# Residue replacements in a minibinder

The target is an ABC-three component systems C-terminal domain-containing protein from Pseudomonadota.

Target sequence: MSISQVRYQDGASHDGDNNFYTLSSLEATIDQVKKSSLGHDELISIMEDLAEYLDDYPGREIIGLEGKLLRGDRSDLVERATRLKNKFARKVAKDQMSLVEQTVYIQILSAICSSWHQCIYPAIMSGQGKIEIDRLVNIEIIQPVHKAIVRYDSLITTELVSGMLYFLTGLCHVSWGIKC

Starting binder, the initial baseline: SEKEGRRAFDKNLEFLKKAKTKKEIEKYVKKIIRVIAENPSQMDEFLLDINRAFLLGEISLEAFKMFLKYIRMYYNAITKLGLTNEEFFPILD

The predicted pose of the binder on its target:
Amino acid sequence: MSISQVRYQDGASHDGDNNFYTLSSLEATIDQVKKSSLGHDELISIMEDLAEYLDDYPGREIIGLEGKLLRGDRSDLVERATRLKNKFARKVAKDQMSLVEQTVYIQILSAICSSWHQCIYPAIMSGQGKIEIDRLVNIEIIQPVHKAIVRYDSLITTELVSGMLYFLTGLCHVSWGIKC
Amino acid sequence: SEKEGRRAFDKNLEFLKKAKTKKEIEKYVKKIIRVIAENPSQMDEFLLDINRAFLLGEISLEAFKMFLKYIRMYYNAITKLGLTNEEFFPILD
Repeated sequence: MSISQVRYQDGASHDGDNNFYTLSSLEATIDQVKKSSLGHDELISIMEDLAEYLDDYPGREIIGLEGKLLRGDRSDLVERATRLKNKFARKVAKDQMSLVEQTVYIQILSAICSSWHQCIYPAIMSGQGKIEIDRLVNIEIIQPVHKAIVRYDSLITTELVSGMLYFLTGLCHVSWGIKC
Repeated sequence: SEKEGRRAFDKNLEFLKKAKTKKEIEKYVKKIIRVIAENPSQMDEFLLDINRAFLLGEISLEAFKMFLKYIRMYYNAITKLGLTNEEFFPILD
């Protein structure tokens, strides 16, 4: 709520300025994590922010990735989104990620949630079509997040970043439709 | 030892995954907080394991939020109020 109000009051929700602020914050955080400069307080705070962005709205049901996309009239995405979500889920499930690596992914997931609620969800609520929403997802989320995460691991592709977004979609707080 | 800390953490996390009532969730969250308090060198490791379990859907958002509430209380008690574990845990119960 408060983050969304600040961003929209600044009038930068659709422009590179909003995307620039998110990118700069994420890149700086990744640099600090690589230097092992995060303490317990920062890690707890990152997890608290993630929980806040993932909190359920009253009456909302968890219906999974496919259900969310279908409610948002995005059946065109279901096959690819499922494949990419599973690619990211397998990476998490292997449990071979270092502490630094896990911290980076938590930060990235939080940044994706924040950018979605600041940039993409308002466009959905205003009735923007599929082509414009896909363009905004690429410009406001996929490209900037990928640019930041390659500072950590240059072999990570935009497909993995898309997998993170679809993974979050299945967790219920990234909504692709007006009522979901 | 770190092996004993890991074993205790994993055991209570498995119980937390199965907890169905708010009372059960709170019970196992408090046990996990104690394991973390007794194994401070493993704190970050266990924090991230909780986050991973939540992201995999193995614990509920309610359990995740309750864990964060109590770990924040514990961390503030130790760092801001200067409490020992022996002073904190009676207050938690």

All structures and binding effects described here are computed predictions, not measurements.

(1) With methionine 43 to asparagine and aspartate 49 to histidine, the binder's predicted affinity hardly moves. Asn43 rests against target His40 as methionine does, and position 49 has no lasting contact in either form. Elsewhere, new hydrogen bonds to target Gln102 may offset a lost salt bridge to target Asp95. Neither replacement is kept.

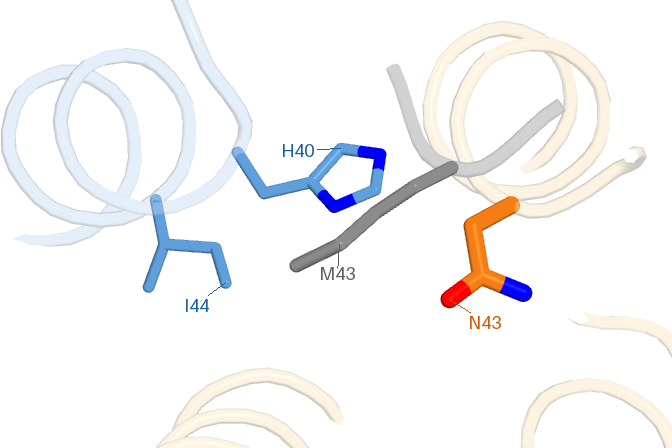
Methionine 43 to asparagine, with the old side chain in gray, the new in orange, and target His40 and Ile44 in blue. Each close-up shows one of several predicted models, with close polar atoms joined by dashes; some don't hold up in repeat predictions, and the text doesn't count them.

(2) For the modelled complex, aspartate 44 to glutamine with asparagine 51 to alanine is an affinity-neutral change. Gln44 loses the hydrogen bond to target His40 and only grazes the surface. Ala51 keeps target Ile106 and adds Met47, nonpolar packing that may compensate. The baseline stands.

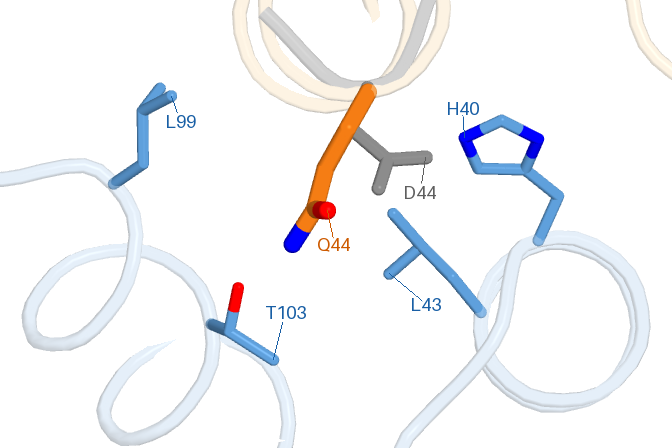
Aspartate 44 to glutamine, beside target His40, Leu43, Leu99 and Thr103.

(3) Compared with the baseline, the mutant carrying phenylalanine 64 to valine and arginine 72 to tyrosine ranks far lower for predicted binding. It yields no reliable bound structure, so only the old contacts offer clues. Phe64 covers target Met47 and Ala51, while Arg72 forms salt bridges with target Asp41 and Glu48. Losing either the bulk or the charge could be responsible, and both replacements are dropped.

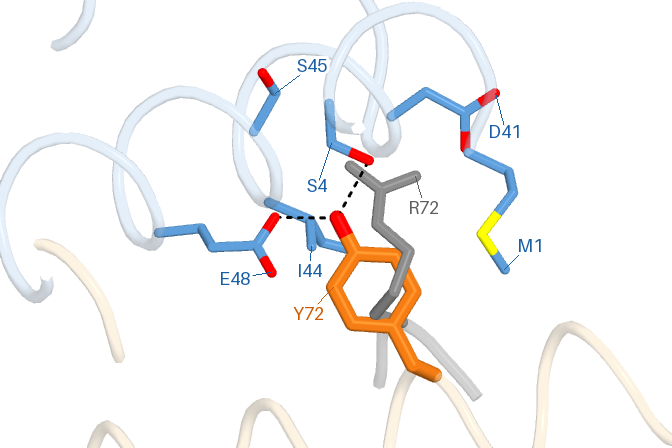
Arginine 72 to tyrosine, near target Asp41, Ile44, Ser45 and Glu48.

(4) Built from the baseline, the mutant with methionine 43 to glutamine and leucine 68 to methionine is predicted to be much the weaker binder, and is discarded. Its placement on the target is uncertain. Since position 43 accepts an amide in mutant 1, suspicion leans toward position 68, where methionine may fit target Met47 and Glu48 less well than the shorter leucine.

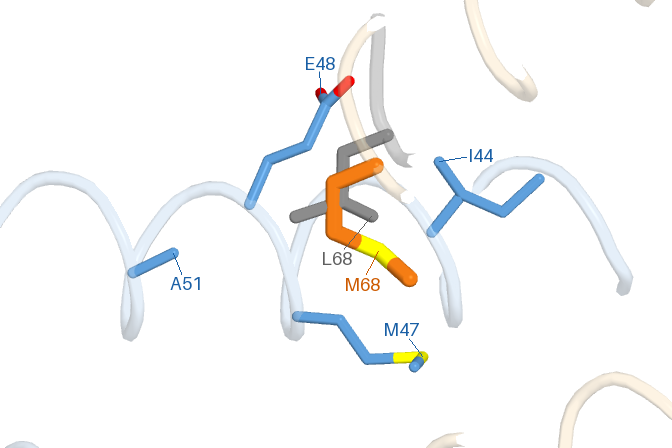
Leucine 68 to methionine, with target Ile44, Met47, Glu48 and Ala51.

(5) Changing leucine 56 to tryptophan and leucine 68 to histidine brings a large predicted loss in complex formation. No dependable bound arrangement emerges. Tryptophan may crowd target Val92, which Leu56 touches, or the polar histidine ring may sit poorly against target Met47. Neither is retained.

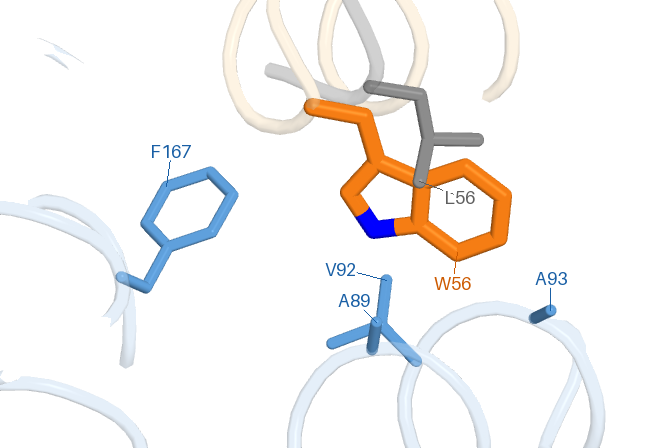
Leucine 56 to tryptophan, near target Ala89, Val92, Ala93 and Phe167.

(6) In terms of binding, leucine 56 to isoleucine with arginine 72 to tyrosine is expected to make the binder far inferior to the baseline, which stays. The new contacts cannot be assigned reliably. Tyr72 is shared with mutant 3, suggesting that a neutral ring poorly suits the target's acidic Asp41 and Glu48, although neither mutant tests it alone.

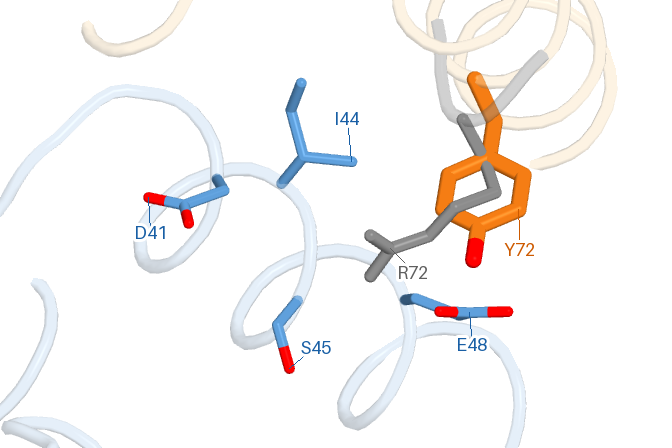
Arginine 72 to tyrosine, shown with target Asp41, Ile44, Ser45 and Glu48.

(7) With arginine 52 to asparagine and leucine 68 to alanine, predicted affinity stays about level. Position 52 exchanges its contacts with target Val92, Ala93 and Asp95 for a hydrogen bond to target Gln102, so the arginine appears dispensable. Ala68 still touches target Met47 and Glu48, hinting that this site accepts a smaller side chain more readily than a longer or polar one. The baseline is unchanged.

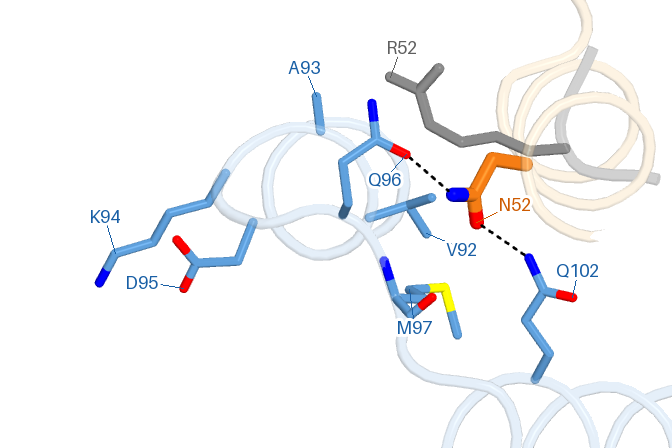
Arginine 52 to asparagine, beside target Val92, Ala93, Asp95 and Gln102.

(8) For the modelled complex, phenylalanine 54 to valine with leucine 55 to alanine is a strongly affinity-reducing change, and is not kept. In the baseline, Phe54 meets target Leu54, and Leu55 meets target Leu109 and Phe167. Shrinking both probably strips away hydrophobic packing, though the mutant's bound structure is too uncertain to confirm this.

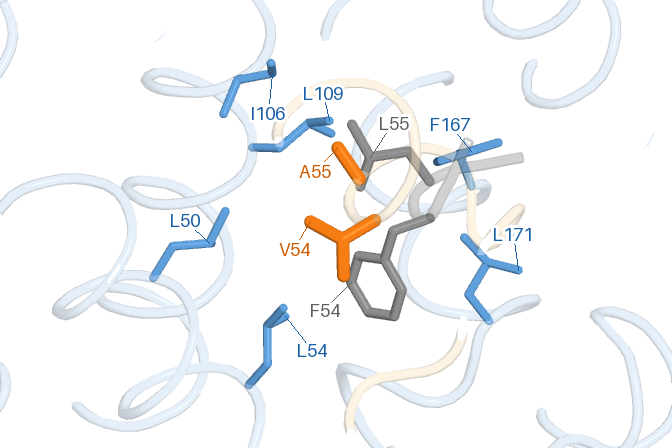
Leucine 55 to alanine and phenylalanine 54 to valine, with target Leu50, Leu54, Leu109 and Phe167.

(9) Set against the baseline, leucine 55 to tyrosine with phenylalanine 64 to methionine ranks lower for predicted binding. Tyr55 keeps leucine's partners, adds target Val92, Gln102 and Ile106, and hydrogen-bonds to the Gln102 backbone. However, Met64 loses target Ala51, and binder Arg52 loses its salt bridge. The added packing apparently fails to cover such costs, and the pair is dropped.

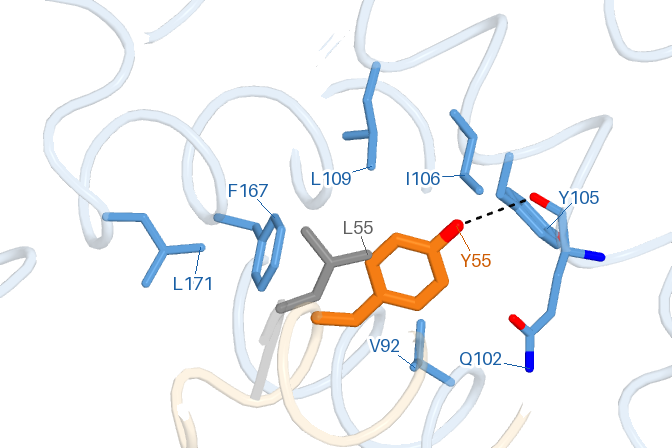
Leucine 55 to tyrosine, among target Val92, Gln102, Ile106, Leu109 and Phe167.

(10) Made from the baseline, the mutant with aspartate 44 to asparagine and leucine 61 to phenylalanine is predicted to be the stronger binder. Asn44 retains the hydrogen bond to target His40 and adds another to the backbone of target Leu38, plausibly because an amide can donate where a carboxylate cannot. Leu61 touches only target Asp55, whereas Phe61 also reaches target Ala51, Leu54 and His173. Either replacement may contribute, and both enter the new baseline.

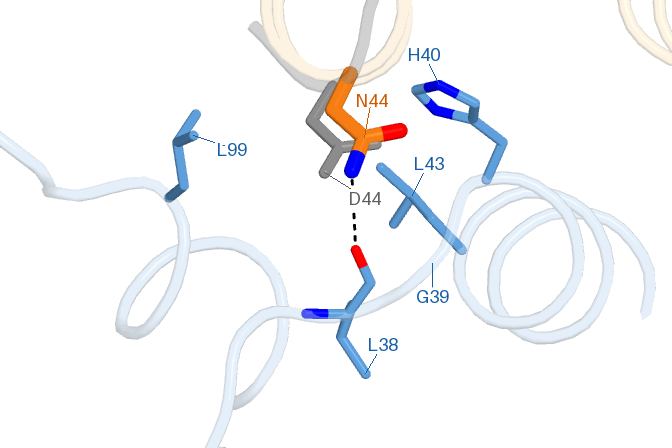
Aspartate 44 to asparagine, near target Leu38, Gly39, His40 and Leu43.

(11) Changing leucine 47 to valine and arginine 72 to lysine makes no appreciable difference to predicted complex formation. Val47 only brushes target Leu43, Ile44 and Met47, against which leucine packs. Lys72 preserves the salt bridge to target Glu48 but not to Asp41. The binder shifts and gains contacts elsewhere, including a hydrogen bond to target Gln102, which may compensate. Mutant 10 remains the baseline.

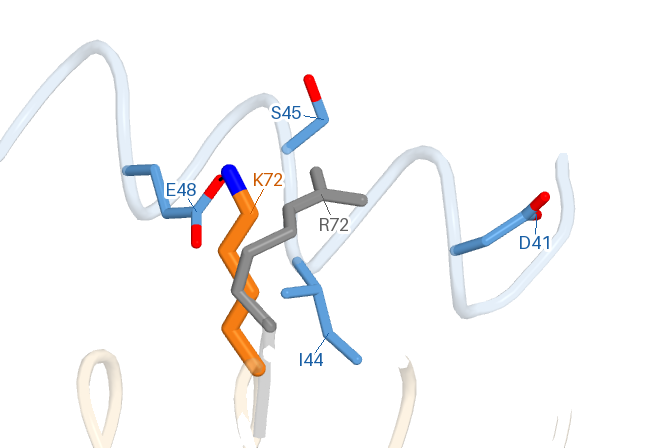
Arginine 72 to lysine, beside target Asp41, Ile44, Ser45 and Glu48.

(12) For binding the target, methionine 43 to phenylalanine with arginine 52 to tryptophan is expected to make the binder superior to the baseline. Phe43 keeps target His40 and adds Ile44. Trp52 gives up arginine's hydrogen bonds to the target backbone and lies against target Val92, Met97, Gln102, Tyr105, Ile106 and Leu109. This largely nonpolar patch seems well suited to a broad ring, although the two effects are not separated. Both replacements join the baseline.

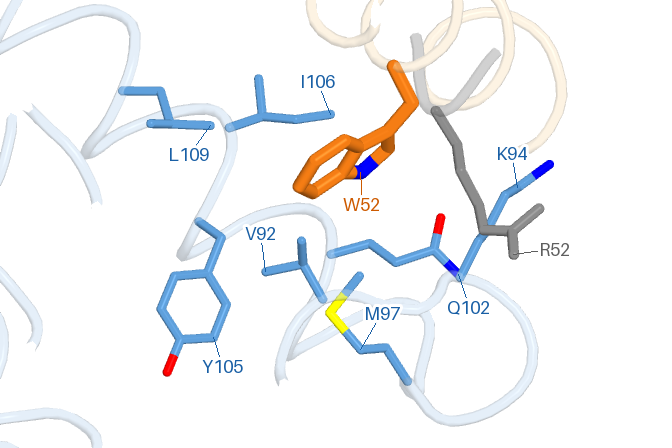
Arginine 52 to tryptophan, among target Val92, Met97, Gln102, Tyr105, Ile106 and Leu109.

(13) With leucine 47 to phenylalanine and arginine 72 to lysine, predicted affinity falls sharply. Phe47 keeps leucine's partners, but Lys72 loses target Asp41 and Ser45, and binder Asn44 loses its hydrogen bonds to target Leu38 and His40. Because lysine is tolerated in mutant 11, the larger ring may be displacing Asn44, though the baselines differ. The pair is rejected.

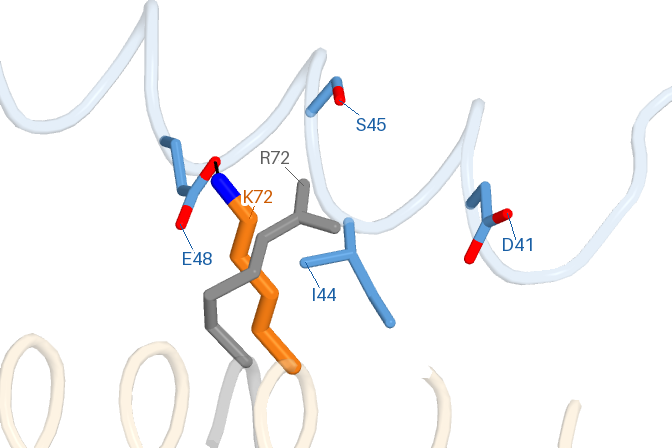
Arginine 72 to lysine, shown with target Asp41, Ile44, Ser45 and Glu48.

(14) For the modelled complex, asparagine 44 to serine with tryptophan 52 to serine greatly reduces affinity. Ser44 lacks the hydrogen bonds to target Leu38 and His40, and Ser52 offers only a hydrogen bond to target Gln102 in place of extensive packing. Serine is probably too short for either role, and the baseline holds.

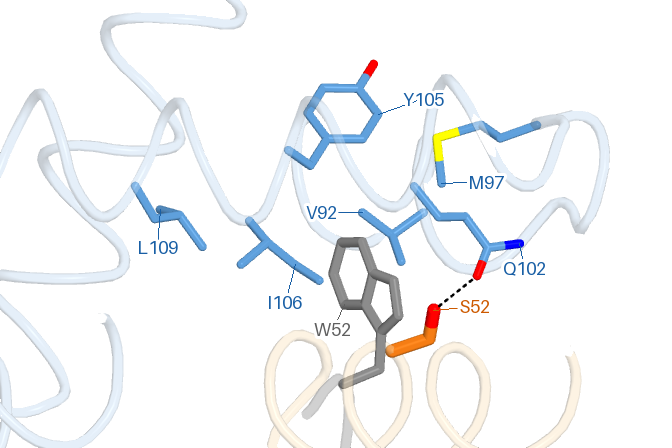
Tryptophan 52 to serine, near target Val92, Met97, Gln102 and Tyr105.

(15) Judged against the baseline, tryptophan 52 to tyrosine with arginine 72 to lysine ranks far lower for predicted binding. Tyr52 hydrogen-bonds to the backbone of target Gln102 but misses Tyr105 and Leu109, while Lys72 holds only target Glu48. The smaller ring may fill its site incompletely, with lysine possibly adding to the cost. Neither is carried forward.

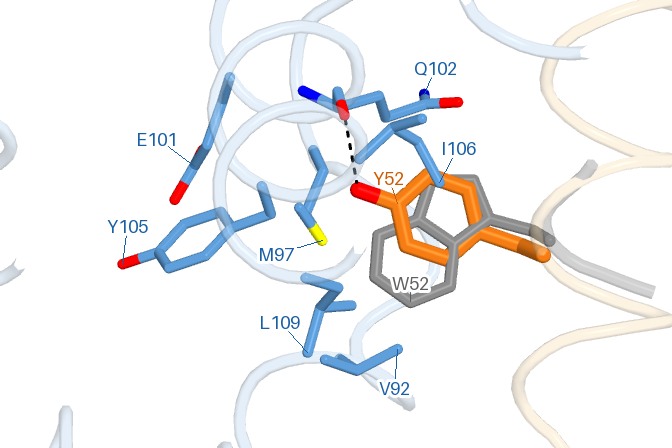
Tryptophan 52 to tyrosine, with target Val92, Gln102, Tyr105 and Leu109.

(16) Derived from the baseline, the mutant with glutamate 26 to aspartate and isoleucine 50 to valine is predicted to bind more strongly. Ile50 only skims target Met47, and neither new residue touches the target steadily, so direct contacts do not explain the gain. The effect may be indirect, as binder Leu48 gains target Gln102 and binder Leu55 gains target Leu50. Both replacements are kept.

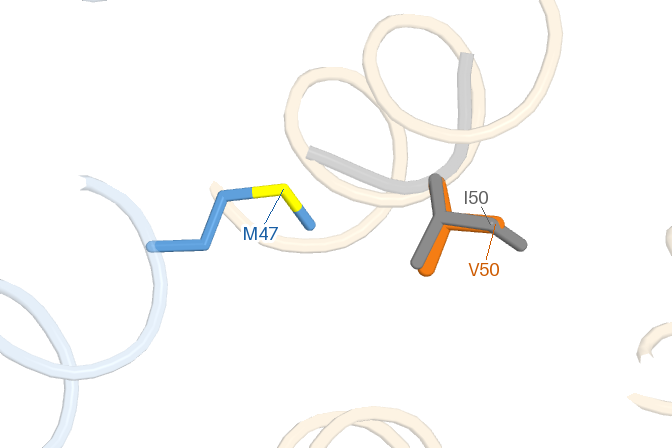
Isoleucine 50 to valine, with target Met47.

Mutant 16 is the best design overall, with predicted binding far better than the start. It carries Asp26, Phe43, Asn44, Val50, Trp52 and Phe61.

Final sequence: SEKEGRRAFDKNLEFLKKAKTKKEIDKYVKKIIRVIAENPSQFNEFLLDVNWAFLLGEISFEAFKMFLKYIRMYYNAITKLGLTNEEFFPILD

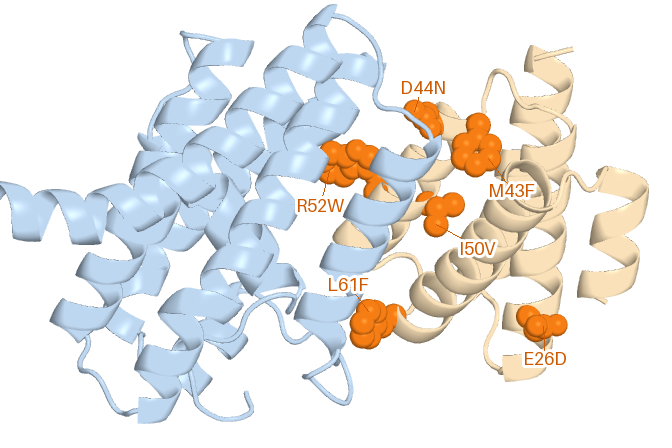
The final complex, with the target in pale blue, the binder in pale orange, and side chains that differ from the start as orange spheres.

The predictions favor a hydrophobic face on binder helices 3 and 4, bordered by polar contacts. Its preferred residues include tryptophan at 52 against the target patch around Val92, Tyr105 and Leu109, phenylalanines at 43, 54, 61 and 64, and leucines at 47, 48 and 55. At the border, they favor Asn44 for hydrogen bonds to target Leu38 and His40, and Arg72 for target Asp41 and Glu48.

Because replacements come in pairs, individual warnings are tentative. The predictions disfavor shrinking binder positions 54 and 55 together, removing the ring at 64, and trading Trp52 for serine or tyrosine. They also argue against serine at 44, phenylalanine at 47, methionine or histidine at 68, and tyrosine in place of the positive charge at 72.